User: The target is an anti-sigma factor antagonist from Desulfovibrionaceae: MGAGWKMESSIDKALIKIIGEVDFTGTPELREEMHDFVKNTAGEVQVDLSELDYLDSSGLASLIELRRILSKEGRSVRIIAVTEQVDRLLNLTQVKSLFGVT

The starting nanobody, numbered sequentially, is: QVQLQESGGGLVQPGGSLRLSCAASGFTVGDSPMSWVRQAPGEGREWVSDITANGGDTYYADSVKGRFTIARDNVKNTLYLLMDSLKSDDTAVYYCARHEVDVDEATVNQYWGQGTQVTVSS

The two are predicted to dock like this:
């Protein structure tokens, strides 16, 4: 796994939890882990970012890509919790509605 | 081509005021989320302020809240940072940034200016 972050997951809940800090150096591995995990799940994918202290533009792009891929399968992605830094990034980029965040 | 050019920095005494400008070309300032970020010598970059596209909601780091104001002028296609009550800790190179999100291509791009130096001398 990339230094500075880890992913916890639950197949029966289709849940991904990302913990730590994700930047461009960690994003390729995170992207692969998310894509591999969701292949084993059904329905809406839930993403818990409540312990993600830092996310940059590359990390956000990987979440948008995940949403796009799942949408082609008729599935959705929901971000169920965020940190203050992630909330500001989602507000700034105005993508909250893509992930069901209010 | 997207270009951002900061100006308005300079030397100012503590308690003084400055207005930084970020002239934009290649996009309309009101249509993109934009930020001010600063970097003091020997330090990492520190987020200062955000302004969202369209409605223009504004956000500030705690260290500048109440002293700095982010604003934009769509006629001049320029982003501003109005800085009041300047402190020595505000000494830094200030950068403006434009954020571009393309949901269809799943990309998030950032464009940066060259920066403008602000020095608050005691």
């Amino acid at each position: 796994m990339g230094a500075g972050w880890k992913m916890e997951s639950s197949i029966d809940k289709a849940l991904i939890k990302i913990i730590g800090e994700v930047d461009f150096t960690g994003t390729p591995e995170l992207r692969e882990e998310m894509h591999d995990f969701v292949k084993n799940t059904a329905g809406e994918v839930q993403v818990d970012l409540s312990e993600l202290d830092y996310l940059d533009s590359s990390g956000l792009a990987s979440l948008i890509e995940l949403r796009r891929i799942l949408s082609k399968e008729g599935r959705s992605v929901r971000i169920i919790a965020v940190t203050e830094q992630v909330d500001r990034l989602l507000n700034l980029t105005q993508v909250k509605s893509l992930f069901g965040v209010t | 081509q997207v270009q951002l050019q900061e100006s308005g920095g300079g030397l100012v005494q503590p308690g003084g005021s400055l207005r930084l400008s970020c002239a934009a070309s290649g996009f309309t300032v009101g249509d993109s989320p934009m930020s001010w970020v600063r970097q003091a010598p020997g330090e990492g970059r520190e987020w200062v302020s955000d302004i969202t596209a369209n409605g223009g909601d504004t956000y500030y780091a705690d260290s500048v809240k109440g002293r700095f104001t982010i604003a934009r002028d769509n006629v001049k296609n320029t982003l501003y940072l109005l800085m009041d009550s300047l402190k020595s800790d505000d000494t830094a190179v200030y950068y403006c940034a434009r954020h571009e999100v393309d949901v269809d291509e799943a990309t998030v791009n950032q464009y940066w200016g060259q920066g403008t130096q602000v020095t608050v001398s005691s």

Expert: All structures and binding effects here come from computation, with no measurement behind them.

User: The first candidate is Y59→R in the binder's CDR2, where tyrosine has no steady target contact. How does it fare?

Expert: It scores below the starting design, which remains the reference. No reliable pose is predicted, so contacts cannot explain the drop.

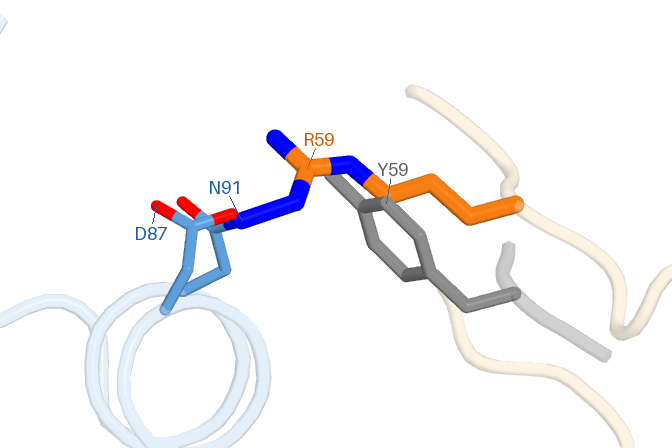
Y59→R near target D87 and N91, with the old side chain gray, the new one orange and target residues blue. Only one of the repeated predictions is pictured each time, with dashes for its possible hydrogen bonds; a bond that most other predictions lack is treated as absent in the text.

User: What about D50→A with A53→I, both in CDR2? D50 rests against target L92, and A53 grazes target Q94.

Expert: The pair is inferior by the score. Its placement is uncertain, and neither mutation can be blamed individually.

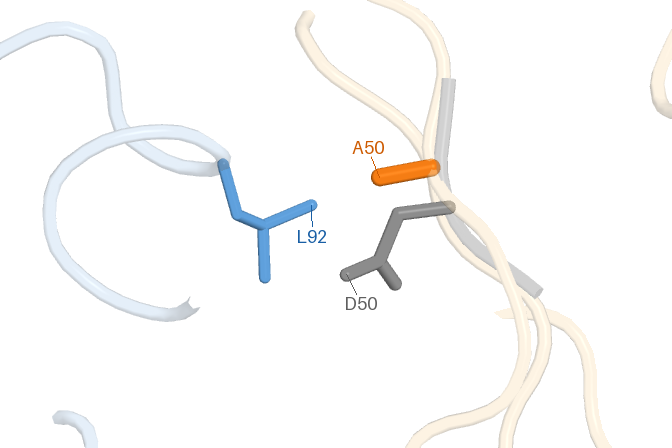
D50→A beside target L92.

User: V103 in CDR3 lies against target L98. What does V103→E do?

Expert: That candidate scores below the reference. It has no dependable pose, but a carboxylate is probably a poor partner for the nonpolar leucine.

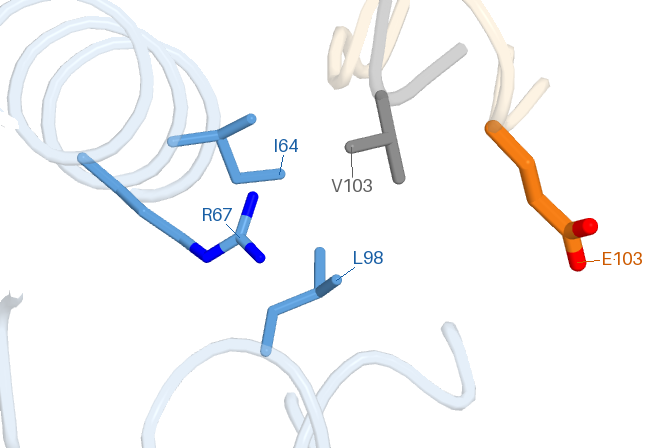
V103→E with target I64, R67 and L98.

User: And E105→D, where the CDR3 glutamate only brushes target R68?

Expert: By the score it is inferior, and its binding geometry is unresolved. The charge is preserved, so the shorter reach may matter, though such a marginal contact explains little.

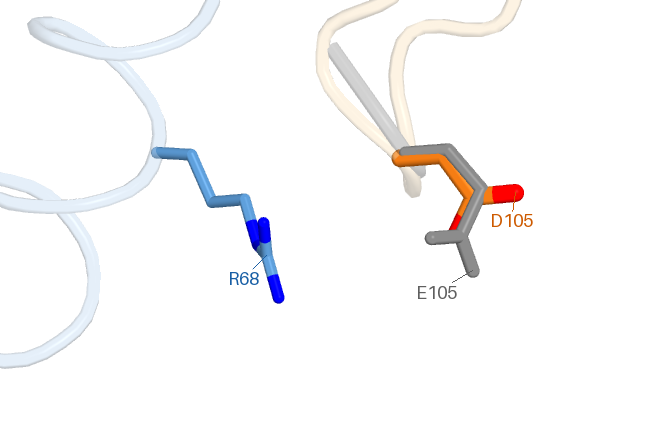
E105→D near target R68.

User: In CDR1, P33 touches target L92. How does P33→W compare?

Expert: It scores below the reference, with no convincing pose. Tryptophan may be too bulky here, and the loop may also miss proline's rigidity.

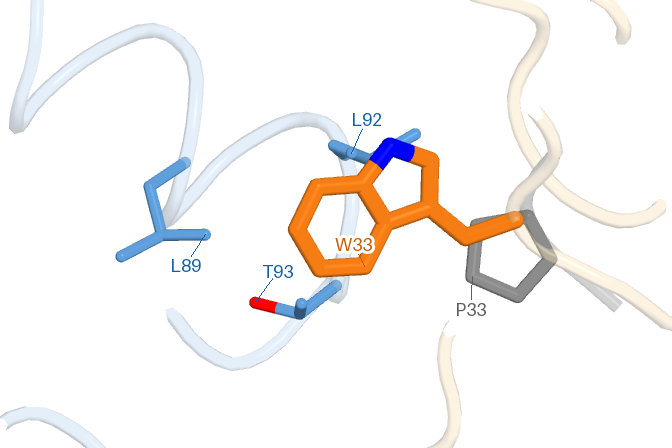
P33→W laid onto the earlier design's pose, with target L89, L92 and T93.

User: Suppose the CDR2 aspartate against target L92 changes by D50→L.

Expert: This scores above the reference and takes its place. L50 contacts target R88 as well as L92. Elsewhere, binder P33 gains target Q94, binder H99 gains T93 and binder V101 gains V95, while binder Q110 loses S57. Leucine plausibly suits L92 and the aliphatic stem of R88, although the benefit could come from the wider adjustment in this particular design.

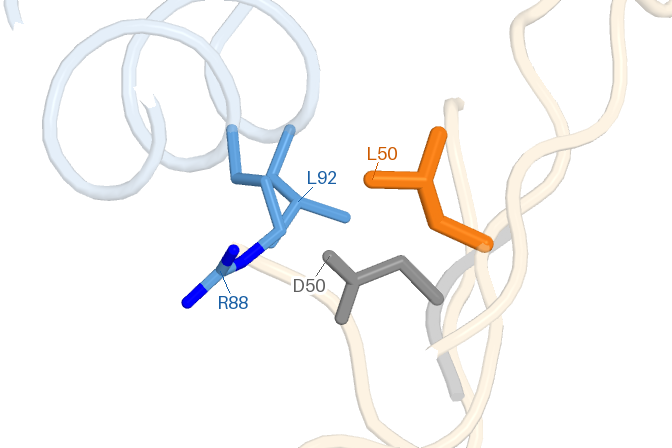
D50→L with target R88 and L92.

User: Q110 in CDR3 now lacks a steady target contact. What happens with Q110→E?

Expert: The candidate scores far below the reference. The model cannot place it with confidence, leaving the cost of the added charge unexplained.

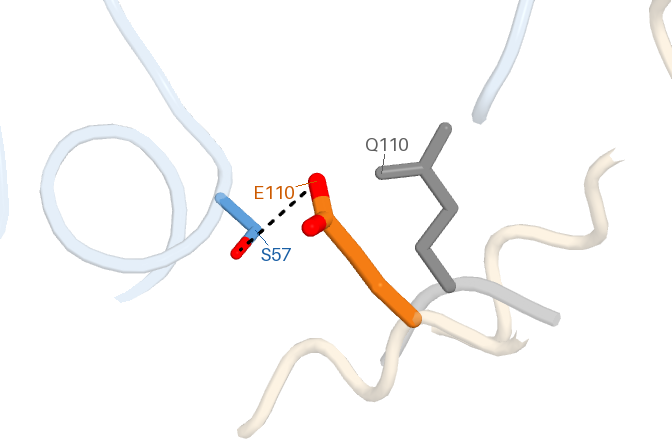
Q110→E near target S57.

User: How about S35→R in CDR1, where serine sits against target L92?

Expert: It is far inferior by the score. No trustworthy pose emerges; a long, charged side chain probably fits badly where a small one meets leucine.

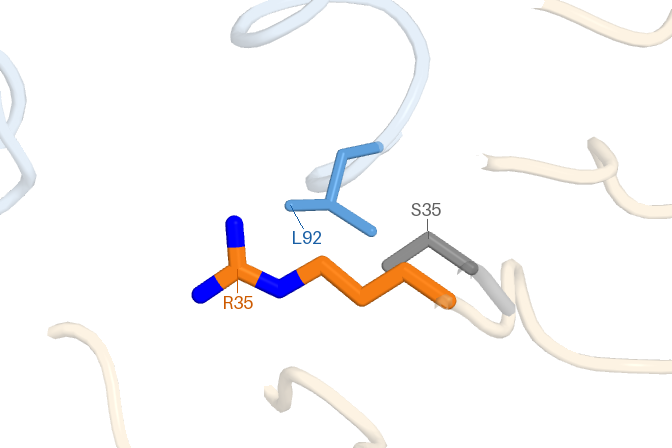
S35→R beside target L92.

User: In this reference, binder Y59 just skims target N91. What does Y59→W give?

Expert: It scores far below the reference and has no settled pose. The larger ring may be hard to accommodate, but tyrosine's faint contact offers little evidence.

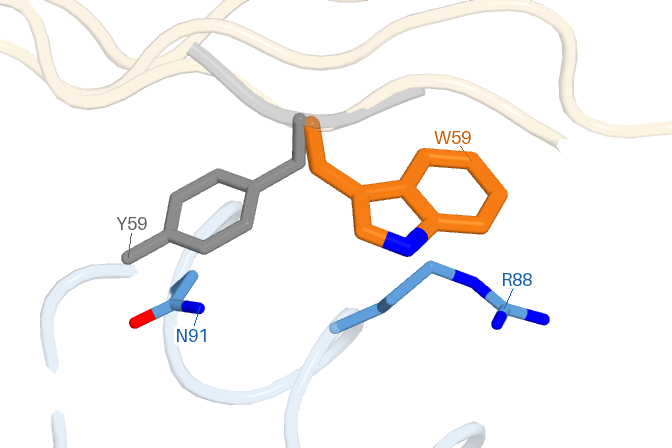
Y59→W overlaid on the earlier design's pose, with target R88 and N91.

User: H99 in CDR3 contacts target L92 and T93. How does H99→Y fare?

Expert: It is superior by the score, so the reference now carries L50 and Y99. Tyrosine keeps both contacts and also reaches target L89. Its longer aromatic side chain likely covers this largely nonpolar helical patch more fully.

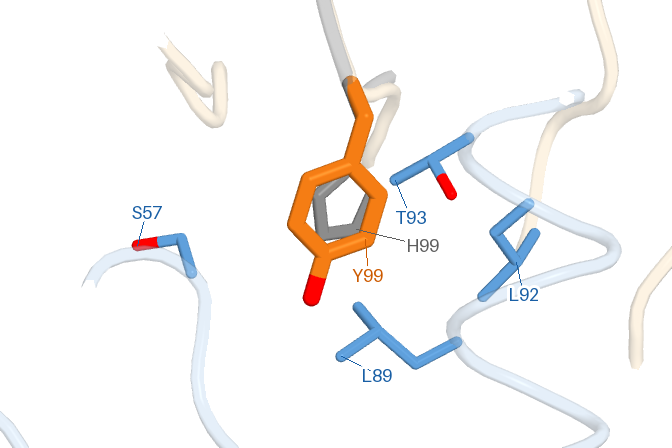
H99→Y with target S57, L89, L92 and T93.

User: What about V108→A? This CDR3 valine nestles against target S57, L60 and A61.

Expert: That scores far below the reference. The pose is uncertain, but losing two methyl groups would plausibly leave a gap against the target helix.

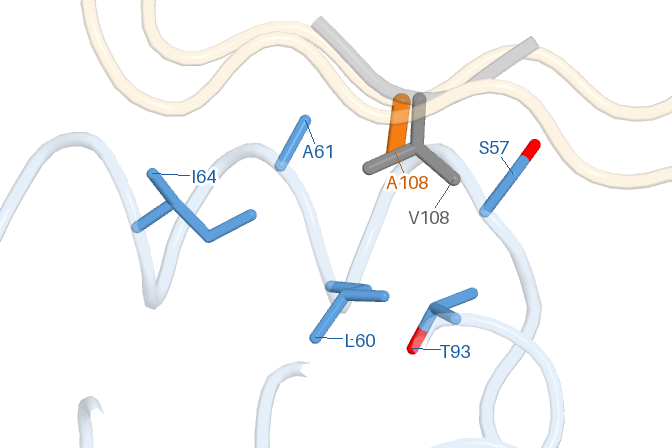
V108→A with target S57, L60, A61, I64 and T93.

User: Nearby in CDR3, A106 meets target I64 and E65. What follows from A106→W?

Expert: The result is far inferior by the score. Tryptophan retains both contacts and adds target R68, so the contacts alone do not explain it. Fitting so large a ring may strain the loop.

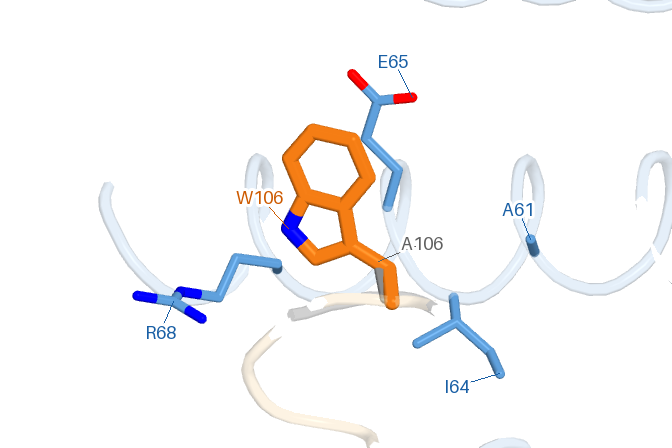
A106→W with target A61, I64, E65 and R68.

User: What if Y59→R and Q110→E come together? Neither binder residue has a steady target contact in the reference.

Expert: Together they score above the reference, and both are carried forward. R59 forms a salt bridge with target D87, though it also lies near the positive target K96. E110 rests against target S57 and hydrogen-bonds to it. These polar contacts plausibly help, yet each mutation alone scores below an earlier reference. They may depend on each other, on binder Y99, or on both, so neither earns separate credit.

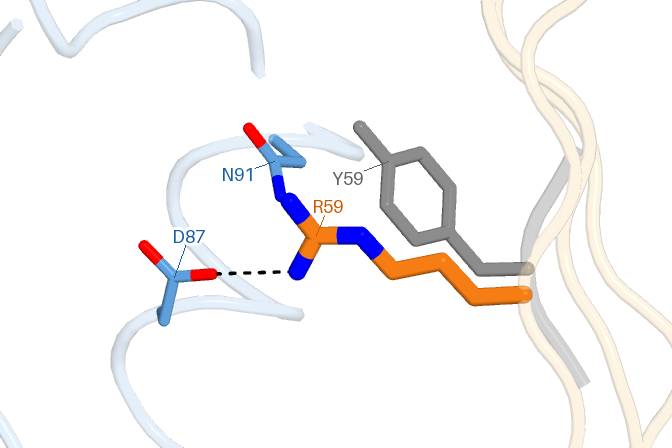
Y59→R with target D87 and N91.

User: Binder Y99 lies on target L89, L92 and T93. How does Y99→F compare?

Expert: It scores far below the new reference. F99 keeps target L92 and T93 but loses L89. Binder P33 and S35 also lose target L92, and binder L50 loses target R88, while framework W47 picks up L92. Since neither histidine nor phenylalanine reaches L89, tyrosine's hydroxyl may supply the length that seats this whole patch.

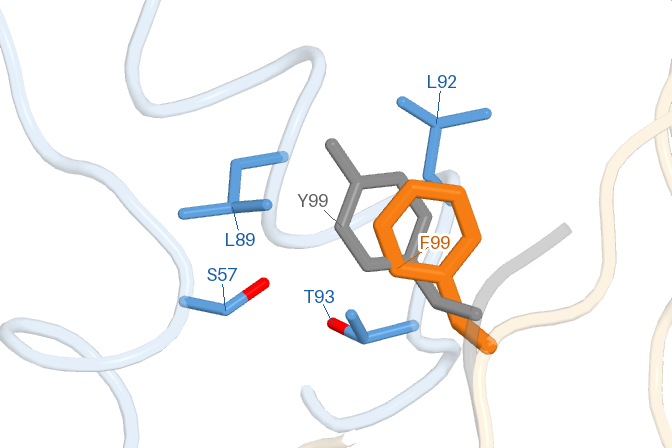
Y99→F with target S57, L89, L92 and T93.

User: And the reversal L50→D, with the binder's leucine touching target R88 and L92?

Expert: It scores about level with the reference, which keeps L50. Aspartate contacts only L92, and binder R59 is no longer close to target K96. Leucine's earlier advantage apparently depends on the surrounding design; here, reduced repulsion might offset the lost packing.

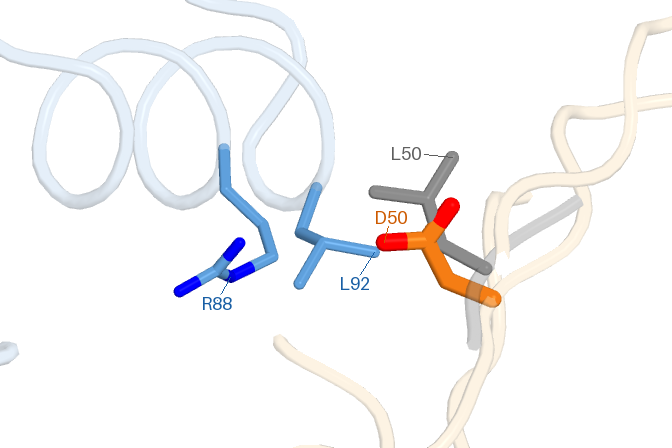
L50→D with target R88 and L92.

User: D104 in CDR3 makes a backbone hydrogen bond to target R68. What does D104→E change?

Expert: The score is essentially unchanged, and D104 stays. Glutamate makes the same bond, which probably depends little on side-chain length because it involves the backbone.

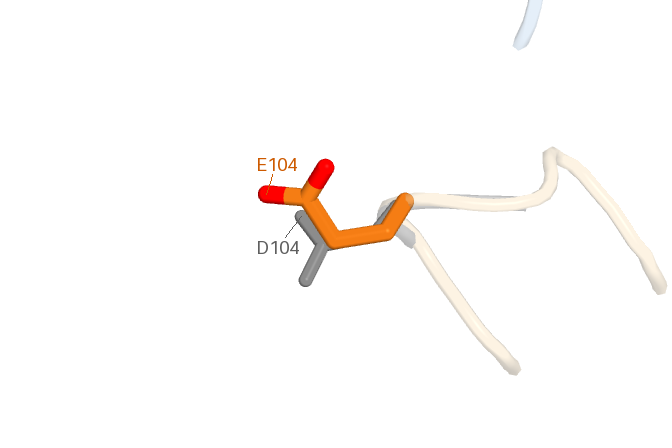
D104→E, with no target residue close enough to be drawn.

User: How does V101→Y do, where the CDR3 valine touches target T93 and V95?

Expert: By the score it is far inferior. No clear pose is predicted, but a site that suits compact valine may lack room for an aromatic ring.

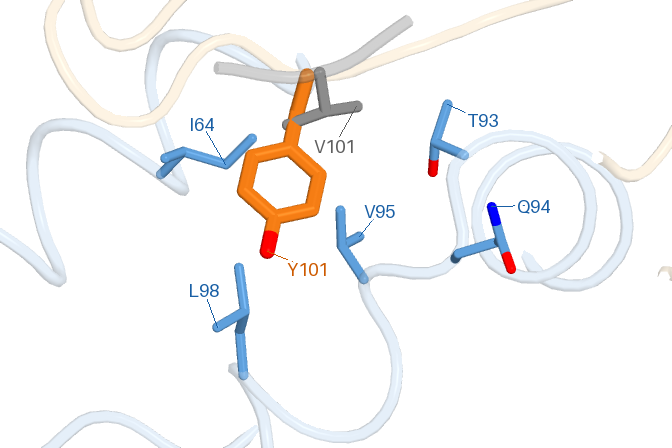
V101→Y with target I64, T93, Q94, V95 and L98.

User: Consider S35→D with V108→K. Binder S35 meets target L92, and binder V108 meets target S57, L60 and A61.

Expert: This candidate scores far below the reference and cannot be reliably positioned. Both mutations put charge against largely nonpolar surfaces, a likely cost, though their effects cannot be separated.

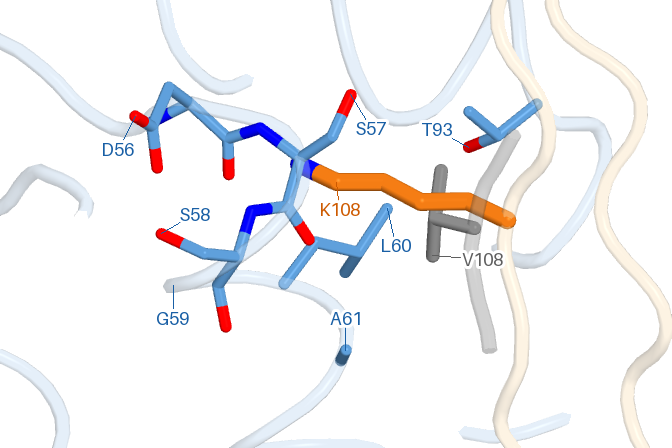
V108→K laid onto the earlier design's pose, with target residues including S57, L60 and A61.

User: What about P33→F with V108→I? The binder's proline contacts target L92 and Q94, and its valine still contacts target S57, L60 and A61.

Expert: The pair is far inferior by the score, with no well-defined pose. Both side chains grow, so crowding is plausible, but either or both could be responsible.

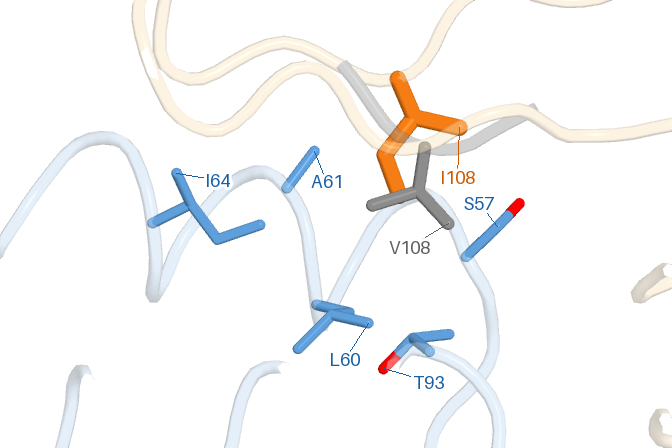
V108→I with target S57, L60, A61, I64 and T93.

User: Which design is best overall?

Expert: The reference carrying D50→L, Y59→R, H99→Y and Q110→E, which scores far above the start and has a confidently predicted interface: QVQLQESGGGLVQPGGSLRLSCAASGFTVGDSPMSWVRQAPGEGREWVSLITANGGDTRYADSVKGRFTIARDNVKNTLYLLMDSLKSDDTAVYYCARYEVDVDEATVNEYWGQGTQVTVSS

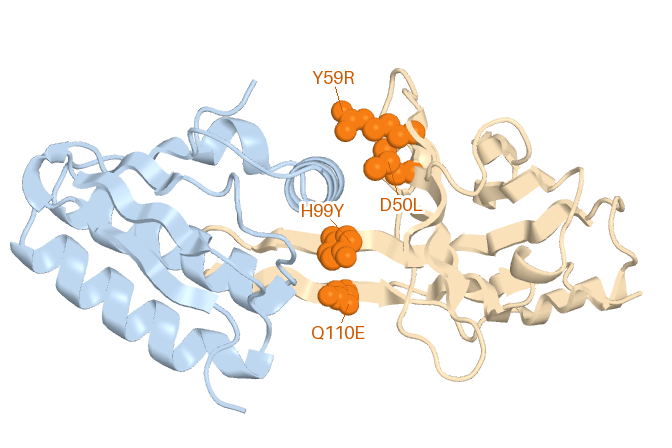
The whole final complex, with the target pale blue, the binder pale orange and side chains that differ from the start as orange spheres.

User: What does this target want from a binder?

Expert: The predictions favor closely fitted packing around target L92, supplied by binder P33, S35, L50 and Y99, with framework W47 against target R88. Tyrosine is preferred at binder position 99, where it reaches target L89, whereas position 50 accepts leucine or aspartate in the final design.

Along CDR3 they favor compact nonpolar side chains: V101 on target T93 and V95, V103 on L98, A106 on I64 and E65, and V108 on S57, L60 and A61. Polar contacts complete the modelled interface. Binder R59 and E110, favored when introduced together alongside Y99, engage target D87 and S57 respectively, and either acidic residue at 104 keeps the backbone bond to target R68.

The predictions argue against bulky rings at binder positions 33, 101 and 106, tryptophan at 59, charge at 35 or 103, shortening E105 or V108, and removing the hydroxyl of Y99.